# An antibody Fv against a Microbotryomycetes stress-response A/B barrel domain-containing protein

Our target was a stress-response A/B barrel domain-containing protein from Microbotryomycetes: MVVHHIVLFKLKPELTQEQRDTFLPICQEGLAKVPYGTSDAMGPPIYDAKAAGYEYGLYRQLKDIEEFQAYRACPEHMSLITGIVAERVAEMVSFQIEA

We started from this Fv, numbered sequentially along each chain: VH: QVQLVQSGAEVKKPGSSVKVSCKASGGTLWVFLVNWVRQAPGQGLEWMGGITPIERSINYAQKFQGRVTITADKSTSTAYMELSSLRSEDTAVYYCARILQDVPEPDDDDFVWGQGTTVTVSS VL: QSVLTQPPSASGTPGQRVTISCSGSSSSSKRSYINWYQQLPGTAPKLLIYDNKRQFSGVPDRFSGSKSGTSASLAISGLQSEDEADYYCAAIDIFTEKEVFGGGIKLTVL

The predicted pose of the binder on its target:
């Protein structure tokens, strides 16, 4: 069954505007290097008033749980976690459904 | 080189609470799982719970549910474990550990233990 | 709920191979993995084996792990006097991140 992986991000309030503006394109570039998953989408909420302060969402499809585990563990993904995410993200929610 | 520095030893009376701190230096806690494990004198290791601060993911062992509270402070790179309604059997060394899960080849910076905090509960 | 059972002690002589067992139920064997820890007296535990069988950084090749169903083993070949310690298995659920330790086993090197 396909894994639908969803992540919501709140950025650190102390970031400069440049750091805020470059978050999306840097993440998109890094995700493009990850060899697992398809159907990427990343961007800000359309309905900001209902987004509970989350500033960006990420969607990615993995073909099954095995591929999702490979995605999480791969060096390209871990570089994002220990790099720009650790540097710029105050809080995130990670949520997956299997369908 | 990452180190986890825990707060000092504590002596507590039954019925009171203790809050142990675990501060990361040379690195961050924010994207890591921080586990809390205790060891009573002459006994084995016992998992109490853990937190992944950036995800606000908090899990408790069933035995401690309702008595343990685990938190983290983003600005100080410090995690906390508070245990309430202390009993004499809560006398133990309390450890924190920082863990980066699912990394292909973890090293000493990906799996780090604090030095331990001795908590003695006596009247 | 899950309980990991380890024998309370084991022994071996220098140069021999010793196998330390760990067994018990868990919430899901497909979703759980086993770590092995060594604890010398008066010190914090040290990770030896993670993800069932993988050696942690700096751990000698003579330490190896395996898992089959709800049973896991730590093997120590070429036993040395400094291997005398307490050894713990722990099961970690990948998705809930909940952990349970075995009761520990004291290894004596005769």
């Amino acid at each position: 069954m396909v894994v639908h992986h969803i992540v919501l991000f709140k950025l650190k309030p102390e970031l400069t505007q440049e750091q805020r503006d470059t978050f999306l394109p840097i993440c998109q570039e890094g995700l493009a290097k990850v060899p697992y998953g398809t159907s990427d989408a990343m961007g800000p909420p359309i309905y900001d008033a209902k987004a509970a302060g989350y500033e960006y969402g990420l969607y990615r499809q993995l073909k099954d749980i095995e591929e999702f585990q490979a995605y999480r563990a791969c060096p390209e993904h871990m570089s994002l976690i220990t790099g720009i995410v650790a540097e710029r993200v105050a809080e995130m929610v990670s949520f997956q459904i299997e369908a | 080189q990452v180190q986890l520095v825990q707060s000092g030893a504590e002596v507590k009376k039954p019925g009171s609470s203790v809050k142990v701190s675990c501060k990361a230096s040379g690195g961050t806690l924010w994207v890591f799982l921080v586990n809390w494990v205790r060891q009573a004198p002459g006994q084995g290791l016992e998992w109490m719970g853990g937190i992944t601060p950036i995800e606000r993911s908090i899990n408790y062992a069933q035995k401690f549910q309702g008595r343990v509270t685990i938190t983290a402070d983003k600005s100080t790179s410090t995690a906390y474990m508070e245990l309430s309604s202390l009993r004499s059997e809560d006398t133990a060394v309390y450890y924190c550990a920082r863990i980066l899960q699912d990394v292909p080849e973890p090293d000493d910076d990906d799996f780090v233990w604090g030095q331990g905090t001795t908590v003695t509960v006596s009247s | 709920q899950s309980v990991l059972t380890q024998p309370p002690s084991a022994s071996g002589t220098p140069g021999q191979r010793v196998t330390i067992s760990c067994s018990g139920s868990s919430s899901s064997s497909k979703r759980s993995y086993i770590n092995w820890y060594q604890q010398l007296p008066g010190t914090a535990p040290k990770l030896l084996i993670y993800d069932n069988k993988r050696q942690f950084s700096g751990v000698p090749d003579r330490f190896s792990g395996s898992k089959s169903g709800t049973s896991a083993s730590l093997a120590i070949s070429g036993l040395q006097s400094e291997d005398e310690a307490d050894y713990y298995c722990a099961a970690i659920d990948i998705f809930t991140e909940k952990e349970v330790f075995g009761g520990g086993i004291k290894l004596t090197v005769l």

Every structure and binding effect I describe was predicted by computer, and none was measured.

## CDR-H2 and the target's strand

Let's begin with VH I54F. The isoleucine lay against target V89, E91 and M92, sharing a backbone hydrogen bond with M92. This mutant was predicted to lose affinity, so the starting design remained the running best. The phenylalanine could not be placed reliably, and I can only suggest that its ring fitted poorly.

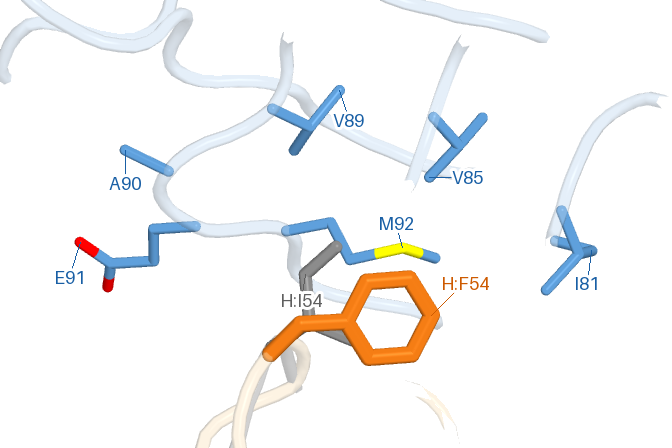
VH I54F, with the old side chain gray, the new one orange, and target residues including V89, E91 and M92 blue. Throughout, dashed lines are the polar contacts of just the one model drawn; the text counts only contacts that most of the models share.

Two residues along came VH R56K. The arginine rested against target E91 and formed a salt bridge with it. Placed in the running best, lysine left predicted binding about where it was, and was not kept. It touched E91 without the salt bridge, suggesting that the bridge contributed little.

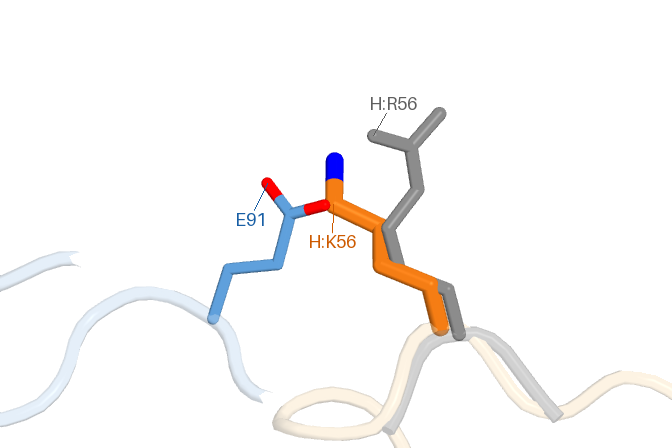
VH R56K beside target E91.

VH R56Y replaced that same partner of target E91 with an uncharged ring. It seemed inconsequential for modelled binding, so arginine stayed. Tyrosine also leaned on E91, while the hydrogen bond from VH W30 moved from the backbone of target A90 to that of V89. Apparently the positive charge was dispensable.

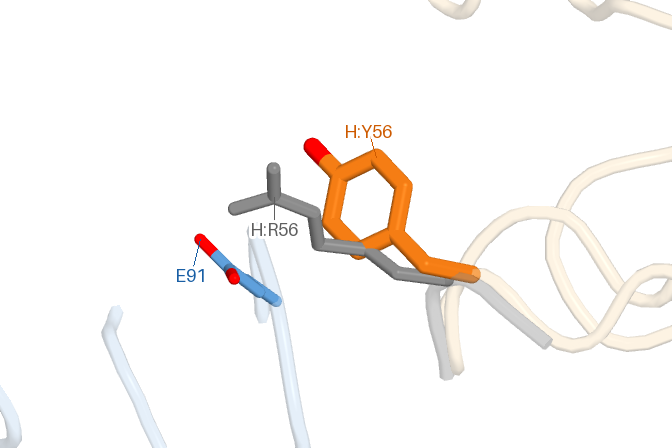
VH R56Y beside target E91.

## CDR-H3 near target M78

Now consider VH V103A, at a valine that had no steady contact with the target. The computation flagged a possible affinity gain, a large one, and this mutant became the running best. Yet the alanine only grazed target M78, and VH P104 eased away from target A73. Those contacts did not explain the gain; perhaps the smaller side chain let the loop settle more comfortably.

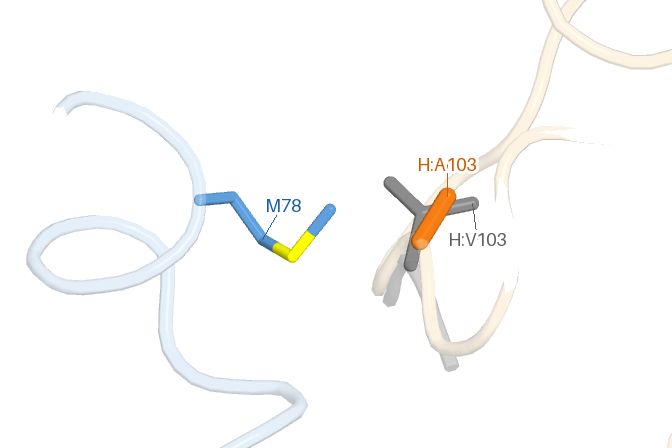
VH V103A near target M78.

VH A103L then put a longer side chain where alanine had brushed target M78. In our computational screen, it was predicted to weaken binding greatly, and alanine stayed. Leucine did pack against M78, and VL I94 reached target Q69, but VH L100 lost target T82. Since alanine beat both valine and leucine, I suspect that bulk here displaced the loop.

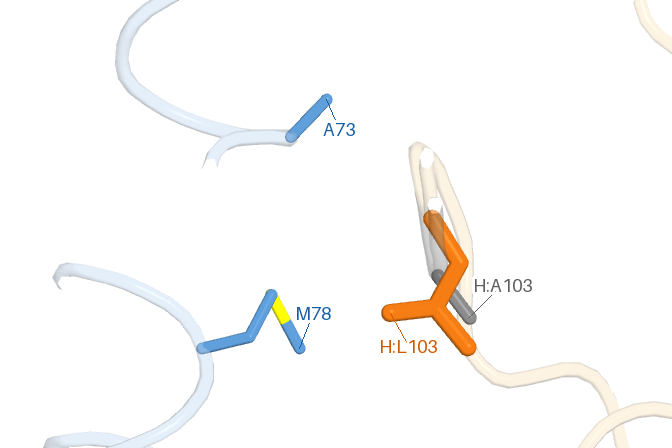
VH A103L with target A73 and M78.

## CDR-H1 and CDR-H2 along the strand

VH W30S removed a tryptophan that, in the running best, lay against target A90. Should this mutation be made, the prediction said, recognition would deteriorate sharply, so it was dropped. The serine's position was too uncertain to read contacts from. Plausibly, so small a residue could not replace the broad surface of the indole.

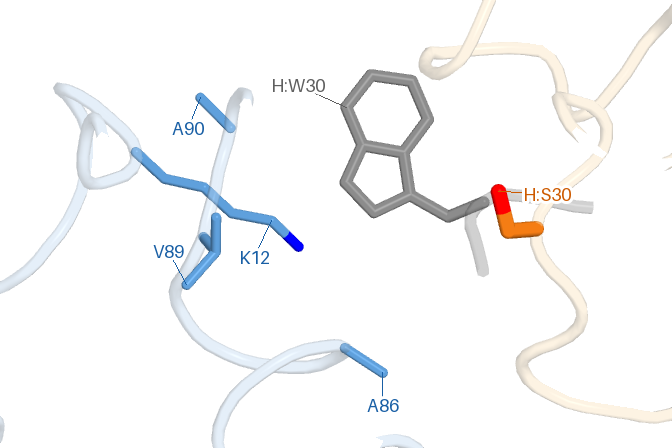
VH W30S, laid onto the earlier design's pose, with target K12, A86, V89 and A90.

With VH I54Y, we were back at the isoleucine touching target V89, E91 and M92. This mutant was predicted to lose a great deal of affinity, and the running best stood. As with phenylalanine, no trustworthy placement emerged, though the two results together suggested that aromatic rings did not suit this spot.

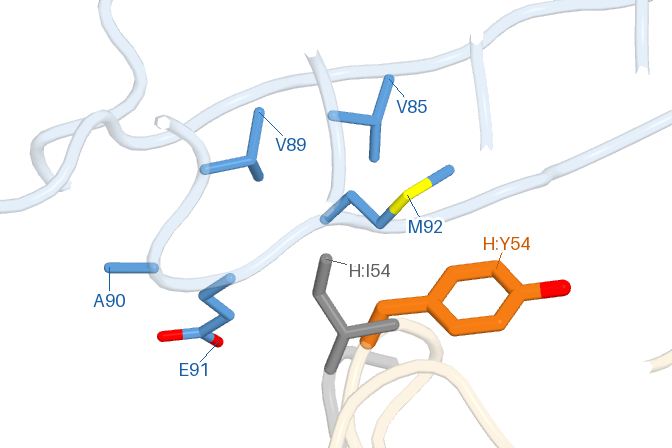
VH I54Y, laid onto the earlier design's pose, near target V89, E91 and M92.

## CDR-H3 along the helical face

Next was VH P104E, at a proline that only skimmed target A73 and M78. In the running best, it shifted predicted binding favorably, and it was carried forward. The glutamate packed against A73 and made a backbone-to-backbone hydrogen bond with it. VH A103 settled onto target M78, while VH D102 lost its packing against target R72 and A73. Proline lacks an amide hydrogen and restricts the main chain, so freeing the backbone may have been what helped.

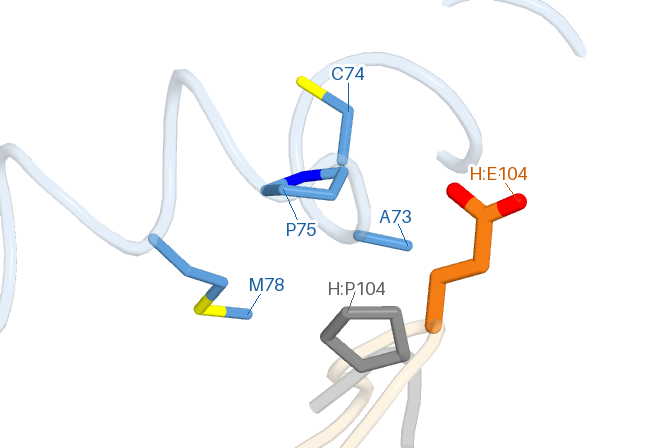
VH P104E with target A73, C74, P75 and M78.

VH E104D shortened the side chain of this new partner of target A73 by one carbon. It appeared to make no real difference to computed binding, and glutamate stayed. Aspartate kept both the packing and the backbone hydrogen bond, which fitted the idea that the main chain mattered more than side-chain reach.

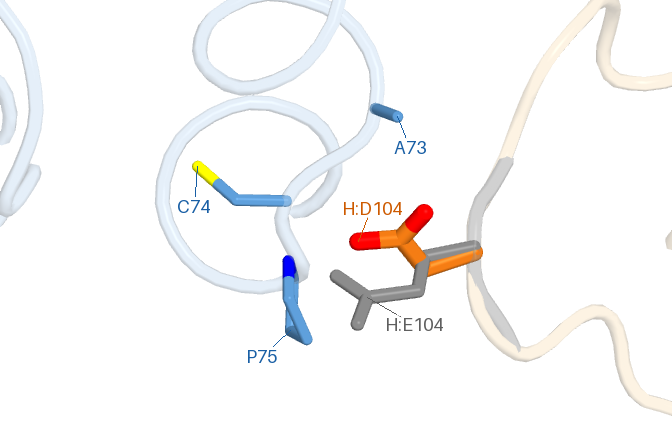
VH E104D with target A73, C74 and P75.

Earlier in the loop, VH L100Q put a polar amide where leucine had touched target M78 and T82. This one was flagged for a possible large loss of predicted affinity, and was set aside. Glutamine held M78 but not T82, and VH A103 came off M78, although VH E104 gained target C74 and VL I94 gained target Q69. The patch probably preferred a nonpolar partner, since burying an amide without hydrogen bonds is costly.

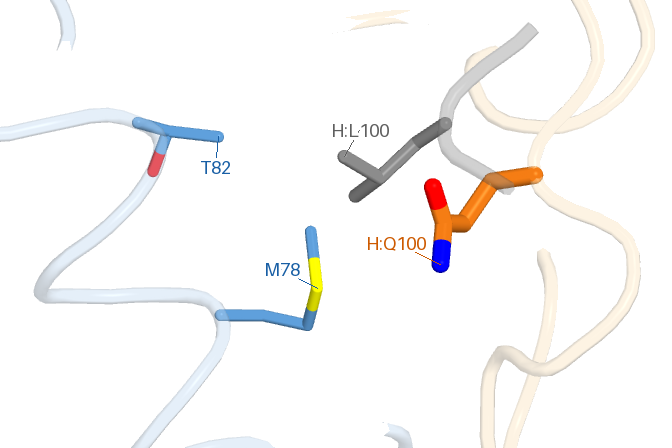
VH L100Q with target M78 and T82.

## Where helix meets strand

Over in CDR-H1, VH V31Y replaced a valine nestled against target I81, V85 and A86. Our screen predicted much weaker binding, so valine stayed. Tyrosine touched target T82 and A86, giving up I81 and V85. VH I54 also lost target E91, and VH A103 lost target M78. The ring was likely too large, disturbing the neighboring loops too.

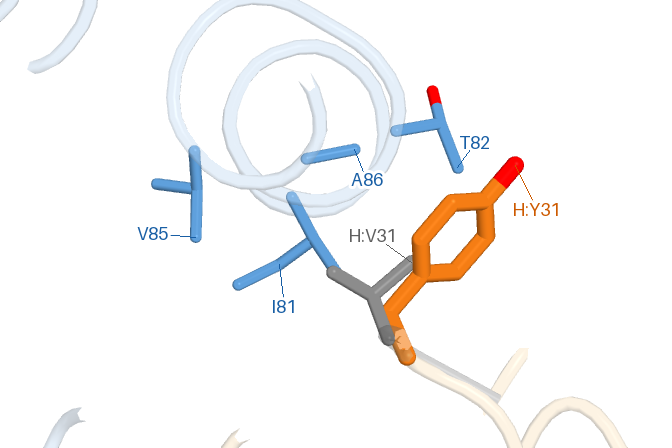
VH V31Y with target I81, T82, V85 and A86.

What about VH I54L? It swapped in an isomer of the isoleucine that contacted target V89, E91 and M92. Were it made, recognition was expected to deteriorate, so the running best held. Leucine touched all three residues but lost the backbone hydrogen bond to M92. VH W30 gained packing against target A86 and A90, and its hydrogen bond moved from A90 to V89. With leucine and both aromatics behind it, isoleucine's particular branched shape seemed to matter, perhaps by aligning the two backbones.

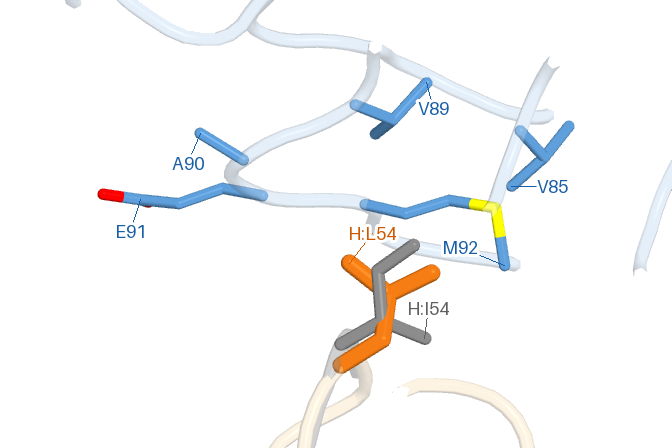
VH I54L with target V85, V89, A90, E91 and M92.

## The helix bearing target Q69 and R72

VH D102Y replaced an aspartate that formed a salt bridge with target R72. The mutant was predicted to gain affinity, and it became the running best. Tyrosine packed against R72 in place of the bridge. An aromatic ring offers arginine a broad surface, which may have been worth more than an ion pair competing with water.

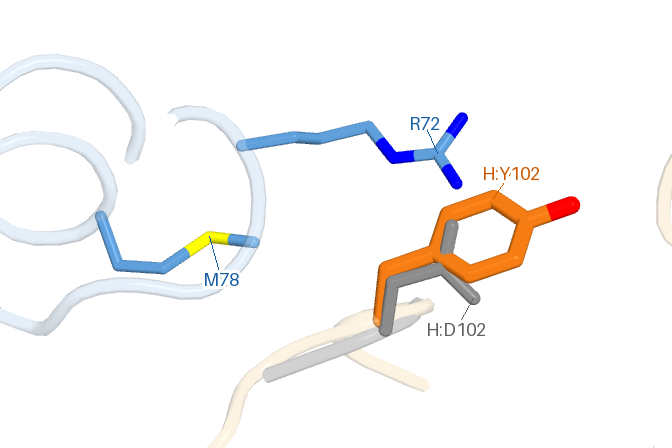
VH D102Y with target R72 and M78.

VH Y102E exchanged the ring lying against target R72 for an acid longer than the original. Introduced into the running best, it shifted modelled binding unfavorably, and tyrosine stayed. The salt bridge returned, and VL F95 gained contact with target I65. Both acids thus paired with R72 and both trailed tyrosine, suggesting that packing outweighed charge here.

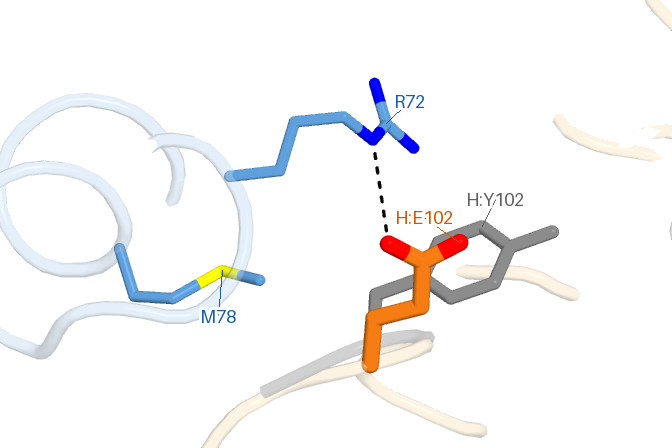
VH Y102E with target R72 and M78.

In CDR-L3, VL I94L altered an isoleucine in only glancing contact with target Q69. It seemed to be of no consequence for predicted binding, and was not adopted. Leucine touched Q69 just as lightly, so there was probably little to gain or lose.

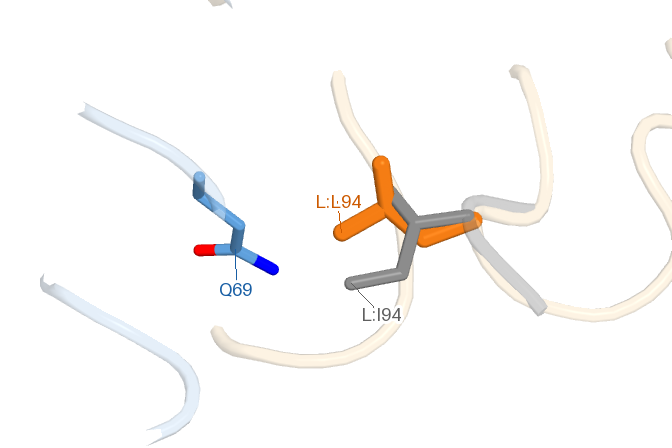
VL I94L near target Q69.

## The interface as a whole

The overall best carried VH D102Y/V103A/P104E. Its interface was confidently modelled, and it was predicted to bind far better than the starting design.

Its sequence was: VH: QVQLVQSGAEVKKPGSSVKVSCKASGGTLWVFLVNWVRQAPGQGLEWMGGITPIERSINYAQKFQGRVTITADKSTSTAYMELSSLRSEDTAVYYCARILQYAEEPDDDDFVWGQGTTVTVSS VL: QSVLTQPPSASGTPGQRVTISCSGSSSSSKRSYINWYQQLPGTAPKLLIYDNKRQFSGVPDRFSGSKSGTSASLAISGLQSEDEADYYCAAIDIFTEKEVFGGGIKLTVL

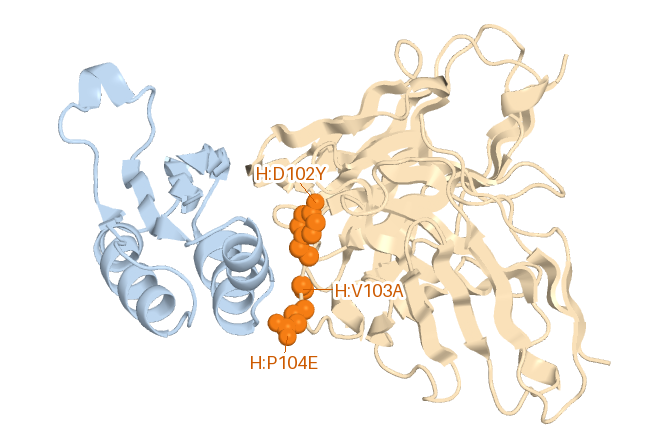
The final complex, with the target pale blue, the binder pale orange, and the side chains of VH D102Y/V103A/P104E as orange spheres.

So what did this target want? The predictions favored an interface carried by VH. Along the target's strand, they favored a large tryptophan at VH 30, hydrogen-bonded to the backbone of target A90, and isoleucine at VH 54, paired with the backbone of target M92. VH E55 also touched M92 but was never varied. Against the helical face, they favored a compact valine at VH 31 and a nonpolar leucine at VH 100, then an aromatic ring at VH 102 for target R72, a small alanine at VH 103, and a backbone at VH 104 able to bond with target A73, which either acid supplied.

VH 56 and VL 94 tolerated the mutations tried. The things to avoid, by these predictions, were extra bulk at VH 31 and 103, aromatics or even leucine at VH 54, serine at VH 30, a polar amide at VH 100, acids at VH 102 and proline at VH 104. Overall, they favored close fit and backbone hydrogen bonds over salt bridges.